Researcher: The target is cytidine deaminase from Thermanaerovibrio: MINLTEEELDRLWELALKARGRAYSGYSGFSVGAALLCDDRKVFLGCNVENSSYGLTQCAERSAICSMVAAGSSKPVAIAVRGPEDVDCSPCGACRQVLMEHNPDMLVLFQWGGQRVEVRCRELLPYGFELKERD

The starting minibinder is: SIMFIYMKASSPQDVKIELEKFYRHQGKEVTAEHKAPGLLAMVVDGRNYRVTFYRKKPGLFRLRVELIN

Modelled complex:
């Protein structure tokens, strides 16, 4: 089991902010960055990539997951998600489901009520897809 | 169930105030009470939580919020 230090989480939080600066978000003006830490200690950055067809817009979290998979890493242990300063910014329902697919126990760091909040991914999902897992 | 909050606050007393604001922002009924240094008992919408906290750096506290029933 990977132990996450406060310093590692602080670094991940700052990396997500840097990733936010690269967002392709001209349609909404709402830039989001993500930093995804894997059990192999690699970090994958993501940012939202908008499209004029809203069904094709990619969230920061999903972008980071795609980079992880493409690089051959497979087990995320934490993700930090950052939006504009002092704005609530949590994973949306679709992104929560994507994160749940890869690790329900990953720690999710996000902005809520003006504060940095950290919970396990499964704690975020009041309406996830309830797929029966093979036990 | 455990949540961590990095709470911007000037003092330990202000942690209680800011934590109550955090839950009220979510539209929830909340009361919190200092029980000891670094320890709050909190009720949110009828559910009991134990909150422990310490100063991480000036102006910032790290809270561990645990549902106890």
């Amino acid at each position: 089991m990977i132990n996450l230090t406060e310093e590692e989480l602080d670094r991940l939080w700052e990396l997500a902010l840097k990733a936010r600066g690269r967002a392709y978000s001209g349609y909404s003006g709402f830039s989001v960055g993500a930093a995804l830490l894997c059990d192999d200690r690699k970090v994958f950055l993501g940012c939202n990539v908008e499209n004029s067809s809203y069904g094709l817009t990619q969230c920061a979290e999903r972008s980071a997951i795609c980079s992880m998979v493409a690089a051959g890493s497979s087990k995320p242990v934490a993700i930090a998600v950052r939006g504009p300063e002092d704005v609530d910014c949590s994973p949306c329902g679709a992104c929560r489901q994507v994160l749940m697919e890869h690790n329900p126990d990953m720690l999710v760091l996000f902005q809520w009520g003006g504060q940095r909040v950290e919970v396990r991914c499964r704690e975020l999902l009041p309406y996830g897809f309830e797929l029966k897992e093979r036990d | 169930s455990i949540m961590f909050i990095y709470m911007k606050a000037s003092s330990p007393q202000d942690v209680k105030i800011e934590l109550e604001k955090f839950y009220r922002h979510q539209g929830k009924e909340v009361t919190a009470e200092h029980k000891a240094p670094g320890l709050l008992a909190m009720v949110v919408d009828g559910r009991n939580y134990r909150v422990t906290f310490y100063r991480k750096k000036p102006g910032l506290f790290r809270l561990r919020v645990e549902l106890i029933n």

Modeller: Every structure and binding outcome here is computed, and none has been measured.

Researcher: What does K8N/F22M do to the starting binder?

Modeller: Predicted affinity decreases. Loop residue 8 loses its salt bridge to target D86, while residue 22, on the first helix, stays against target W112 but leaves V117. The pose also shifts, and neither substitution can be blamed alone. The starting design remains the parent, the best so far, against which candidates are compared.

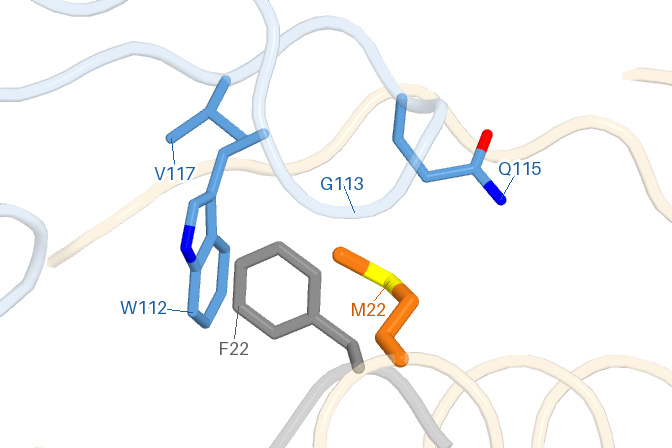
F22M near target W112, G113, Q115 and V117, with the old side chain gray, the new one orange and target residues blue. Here and below, any dashes link polar atoms that lie close in one sampled model; the discussion ignores those that don't recur across predictions.

Researcher: And K8W on its own?

Modeller: It is predicted to bind worse. The backbone hydrogen bond to target Q115 survives, but neutral tryptophan cannot pair with D86 as lysine does, which probably explains the loss.

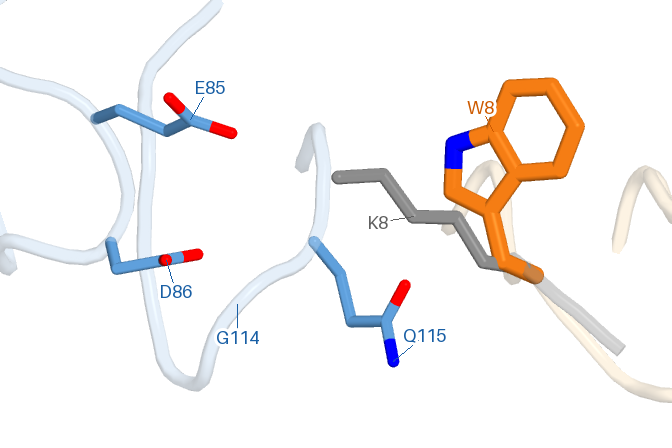
K8W beside target E85, D86, G114 and Q115.

Researcher: What about K56L, on the binder's fourth strand?

Modeller: That gives a predicted loss. Lysine forms salt bridges with E6 and D10 on a target helix, whereas leucine only grazes E6. This acidic patch seems to favor a positive charge.

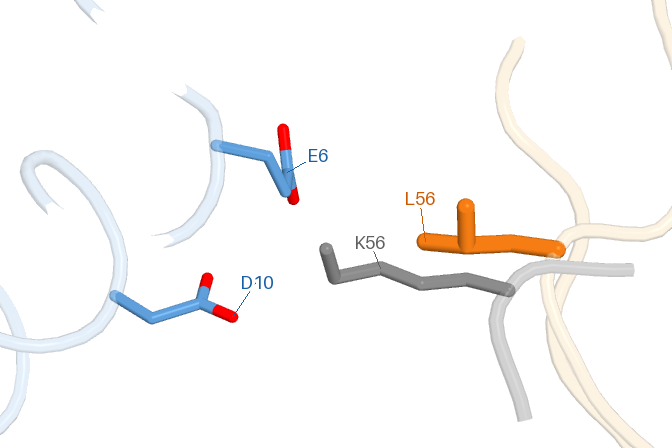
K56L opposite target E6 and D10.

Researcher: How does R62P fare, on the fifth strand?

Modeller: Predicted affinity falls. Arginine lies against target E6 and forms a salt bridge with it, while proline hardly reaches it. Binder Y6 also loses its hydrogen bond to target E118. Proline lacks both the charge and a backbone NH, so it may disturb the strand too.

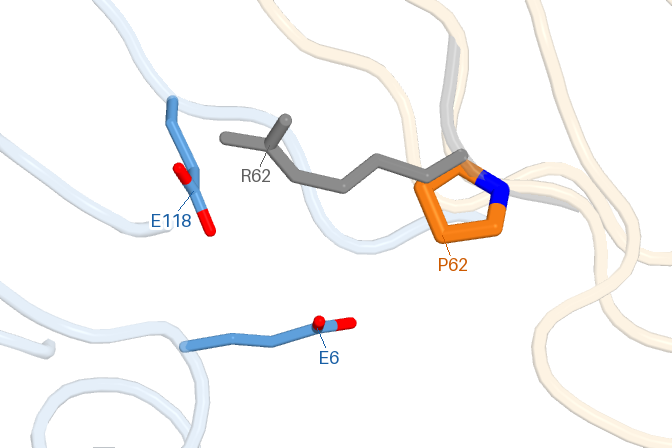
R62P with target E6 and E118.

Researcher: What happens with Q26E, in the first helix?

Modeller: Predicted binding is essentially unchanged, so the parent stays. Glutamate keeps glutamine's contact with target W112 and adds a hydrogen bond to it. The cost of stripping water from a charged group may offset that bond.

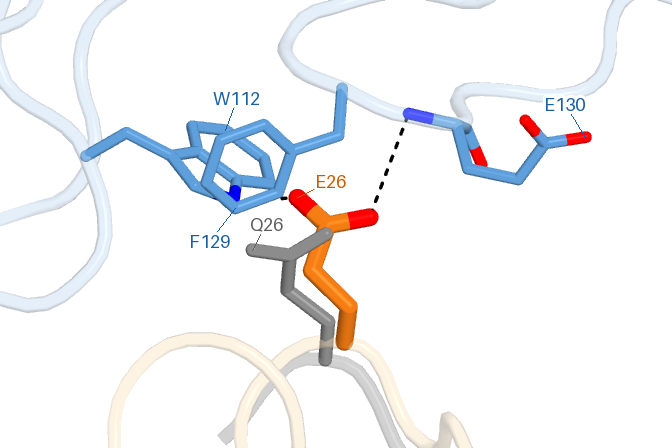
Q26E near target W112, F129 and E130.

Researcher: And R62Y?

Modeller: The candidate is predicted to bind worse. Tyrosine gives up the salt bridge to target E6 and merely brushes E118, while binder Y6 and Y54 lose hydrogen bonds to E118 and E6, respectively. As with proline, the missing charge is a likely cause.

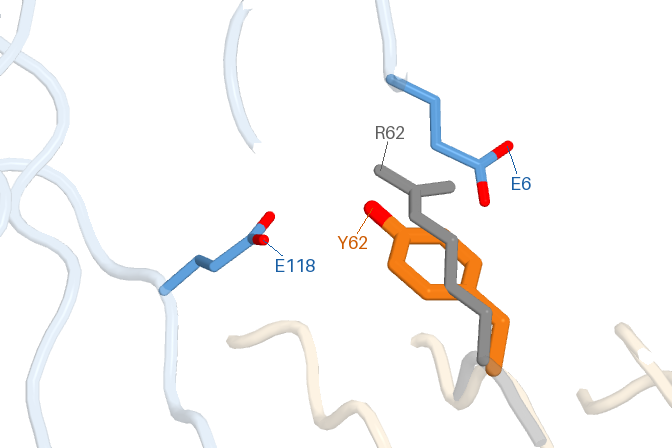
R62Y with target E6 and E118.

Researcher: What does Y54R do, on the fourth strand?

Modeller: Predicted affinity increases, and this becomes the parent. Tyrosine's hydrogen bond to target E6 gives way to a salt bridge, plausibly a stronger match for the acidic helix. Binder K8 also gains a hydrogen bond to the backbone of target G114.

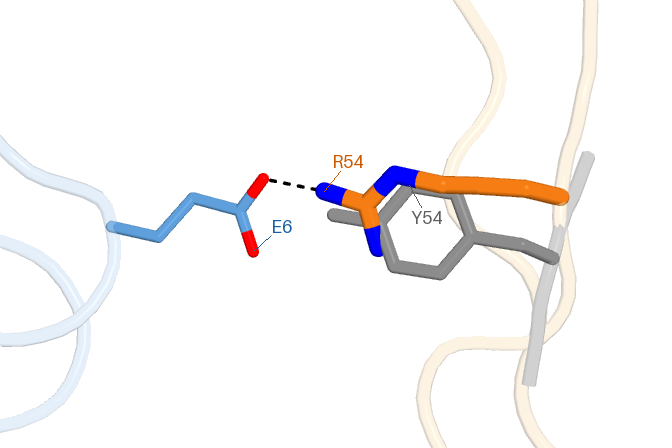
Y54R facing target E6.

Researcher: How about M7W, in the loop after the first strand?

Modeller: There is a large predicted loss. Methionine rests against target Q115, but with tryptophan the binder cannot be placed reliably. The bulky ring may not fit there, though no dependable contacts are available to confirm that.

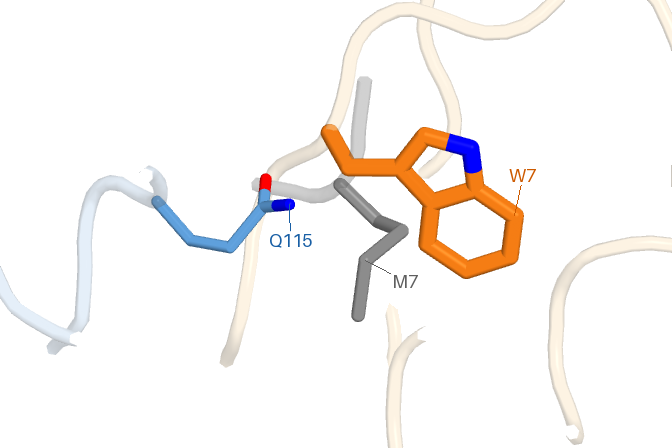
M7W beside target Q115.

Researcher: And M7P/Q26M?

Modeller: This pair is predicted to bind better and is carried forward. Proline keeps the contact with target Q115, and residue 26 moves from target W112 to F129, a suitable partner for nonpolar methionine. Binder I5 now meets V117 and Y6 gains a backbone hydrogen bond to Q115, although K8 loses its bonds, including the D86 salt bridge. Proline may steady the loop, but the credit cannot be divided between the substitutions.

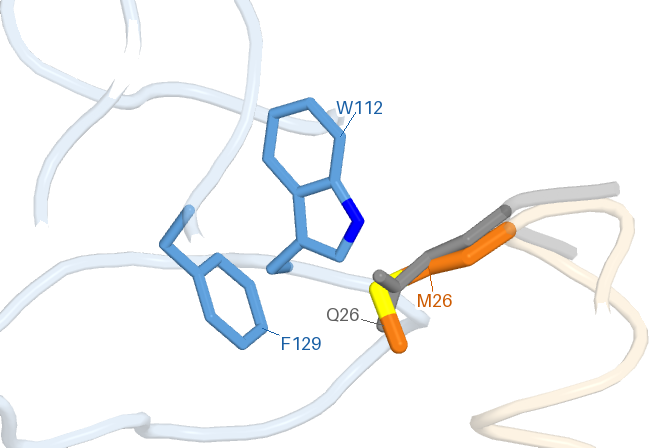
Q26M near target W112 and F129.

Researcher: What about Y6L, in that same loop?

Modeller: Predicted affinity drops sharply, and no trustworthy pose emerges. In the parent, tyrosine lies against target R116 and E118 and hydrogen bonds to them, while its backbone bonds to Q115 and R116. Leucine offers neither the ring nor the hydroxyl that probably anchor this segment.

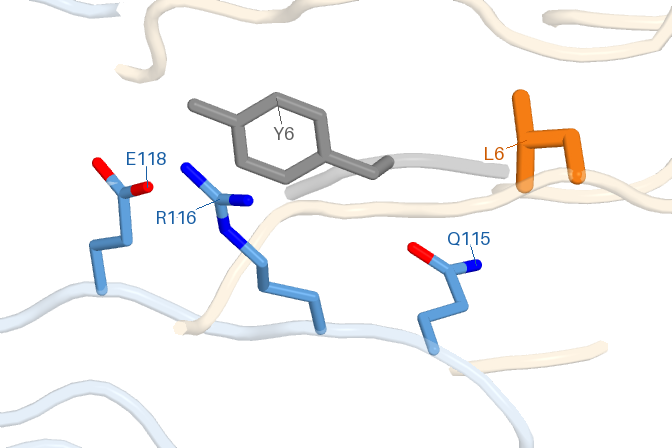
Y6L laid onto the parent's pose, with target Q115, R116 and E118.

Researcher: How does P7K compare?

Modeller: It brings a predicted loss. Lysine still touches target Q115, but binder I5 leaves Q115 and V117, and Y6 loses its backbone bond to Q115. New contacts around target Y127 apparently do not compensate. Proline may matter by holding its neighbors in position.

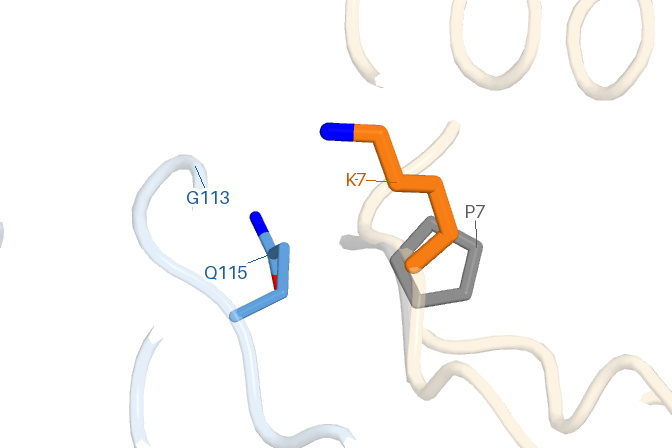
P7K near target G113 and Q115.

Researcher: And F4E, on the first strand?

Modeller: The binder is predicted to bind far worse, with its placement left uncertain. Phenylalanine lies against target E118, and their backbones hydrogen bond as paired strands. Glutamate removes the ring and would put a negative charge beside E118, so repulsion is a reasonable explanation.

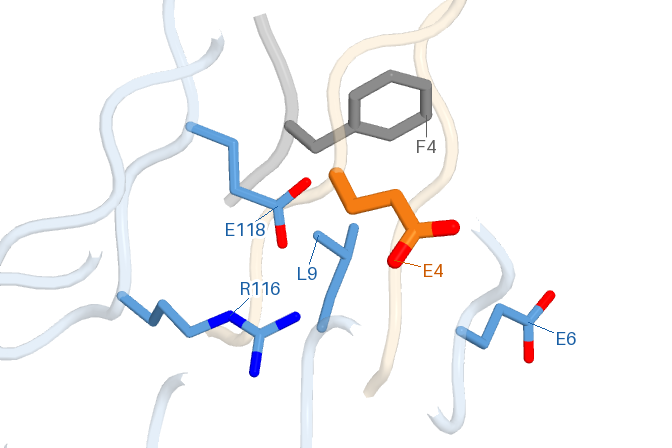
F4E among target E6, L9, R116 and E118.

Researcher: What does Y6N give?

Modeller: A large predicted loss, without a reliable pose. Asparagine can form hydrogen bonds, but is probably too short to reproduce tyrosine's contacts with target R116 and E118. Together with leucine, this suggests that neither polarity nor hydrophobicity alone is enough.

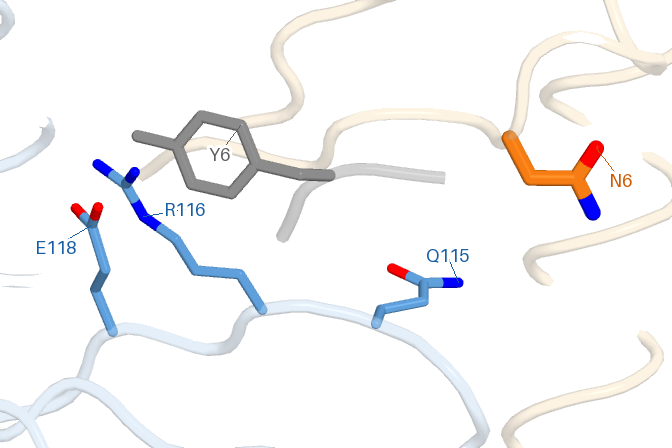
Y6N laid onto the parent's pose, with target Q115, R116 and E118.

Researcher: What about M3F, on the first strand?

Modeller: Predicted affinity decreases. Methionine nestles among target V117, V119, F129 and L131, and phenylalanine keeps all but V117. A flexible chain seems to follow this hydrophobic surface better than a rigid ring.

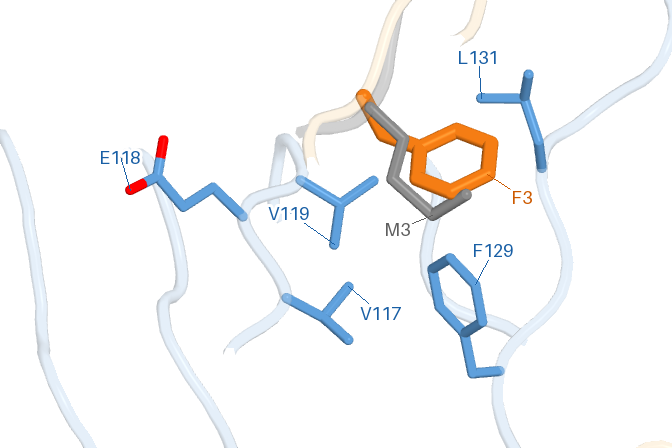
M3F among target V117, E118, V119, F129 and L131.

Researcher: And F22Y?

Modeller: Predicted affinity falls steeply. Phenylalanine contacts target W112, G113, Q115, V117 and F129, while tyrosine retains only W112 and V117. Binder M3 also leaves V117, and Y6 and P7 lose their contacts with Q115. The added hydroxyl may be hard to accommodate in this largely nonpolar site.

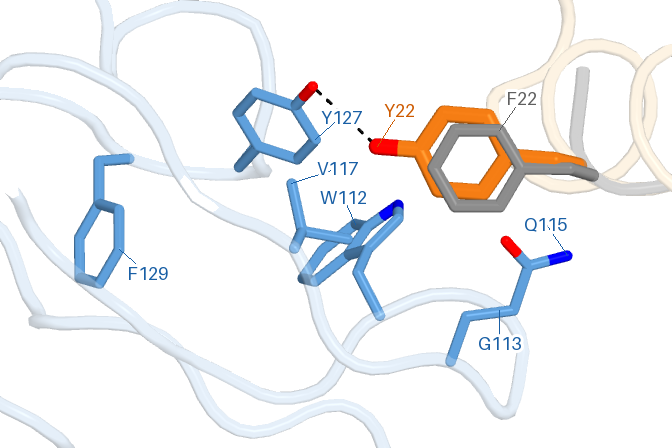
F22Y with target W112, G113, Q115, V117, Y127 and F129.

Researcher: How does H25Y fare, a turn along that helix?

Modeller: It gives a predicted gain and becomes the parent. Tyrosine keeps histidine's hydrogen bond to target D88 and its contacts with D88 and G113, and also reaches W112. The larger ring probably covers this spot more fully. Binder S1 and M3 gain contacts with target Y127 as well.

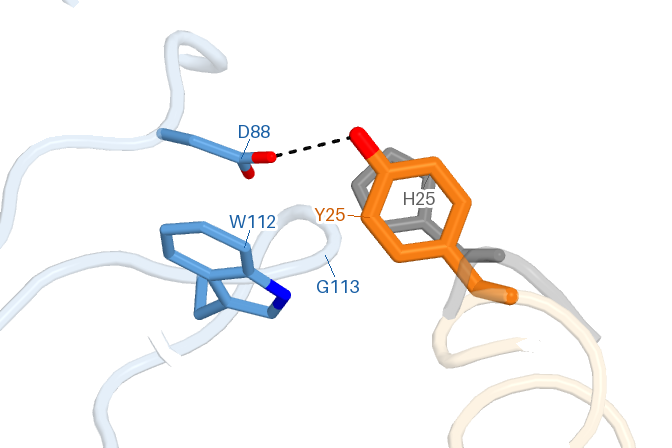
H25Y beside target D88, W112 and G113.

Researcher: What happens with Y25M/M26I?

Modeller: The pair is predicted to bind much worse. Methionine at 25 touches only target G113, giving up W112 and the hydrogen bond to D88. Isoleucine at 26 keeps F129 and adds W112. Losing tyrosine looks the likelier cause, but the substitutions are not separated.

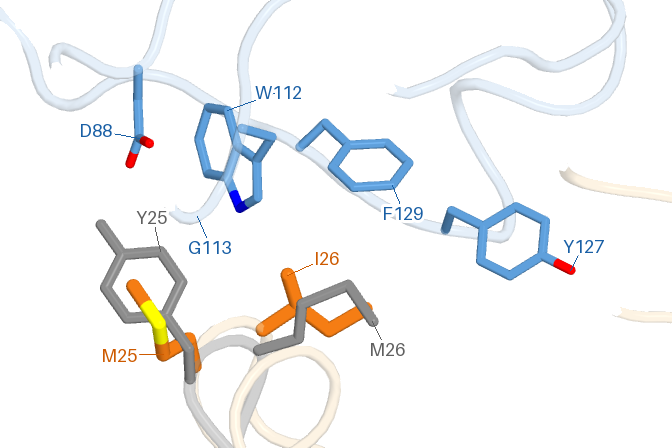
Y25M/M26I with target D88, W112, G113, Y127 and F129.

Researcher: And P7V/R62Y?

Modeller: Predicted affinity decreases greatly. Valine scarcely meets target Q115, and tyrosine at 62 trades the E6 salt bridge for a hydrogen bond to E118. Binder Y6 loses hydrogen bonds to Q115, R116 and E118. R62Y alone gives a predicted loss on an earlier parent, so it probably contributes, but valine's share is unknown.

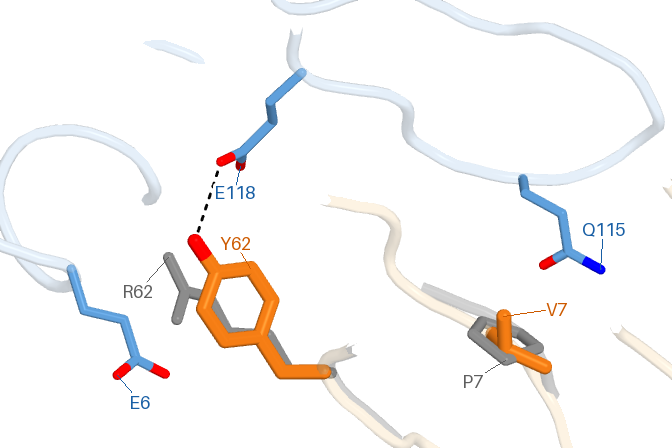
P7V/R62Y with target E6, Q115 and E118.

Researcher: Which design comes out best overall?

Modeller: The one carrying M7P/H25Y/Q26M/Y54R, which has a confidently modelled interface and is predicted to bind far better than the start: SIMFIYPKASSPQDVKIELEKFYRYMGKEVTAEHKAPGLLAMVVDGRNYRVTFRRKKPGLFRLRVELIN

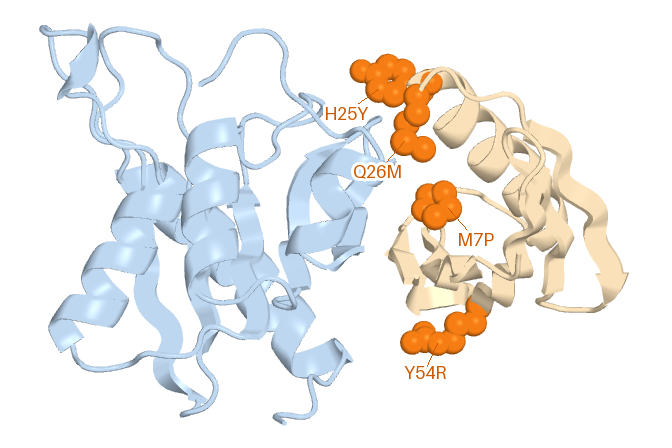
The final complex, with the target pale blue, the binder pale orange and side chains that differ from the start as orange spheres.

Researcher: What does this target want from a binder?

Modeller: The predictions favor backbone pairing along the target's Q115 to E118 strand, with aromatic F4 against E118 and Y6 providing a ring and hydroxyl for R116 and E118. Proline suits the adjoining position 7.

The hydrophobic surface around target W112, V117, V119 and F129 favors flexible M3 and nonpolar F22, with M26 a plausible partner for F129. At its edge, Y25 combines ring contact with W112 and a hydrogen bond to D88. Target E6 and D10 favor long, positive side chains, supplied by R54, K56 and R62.

The predictions argue against removing those charges, placing an acid at 4, shortening Y6, adding bulk at 3 or 7, or giving F22 a hydroxyl.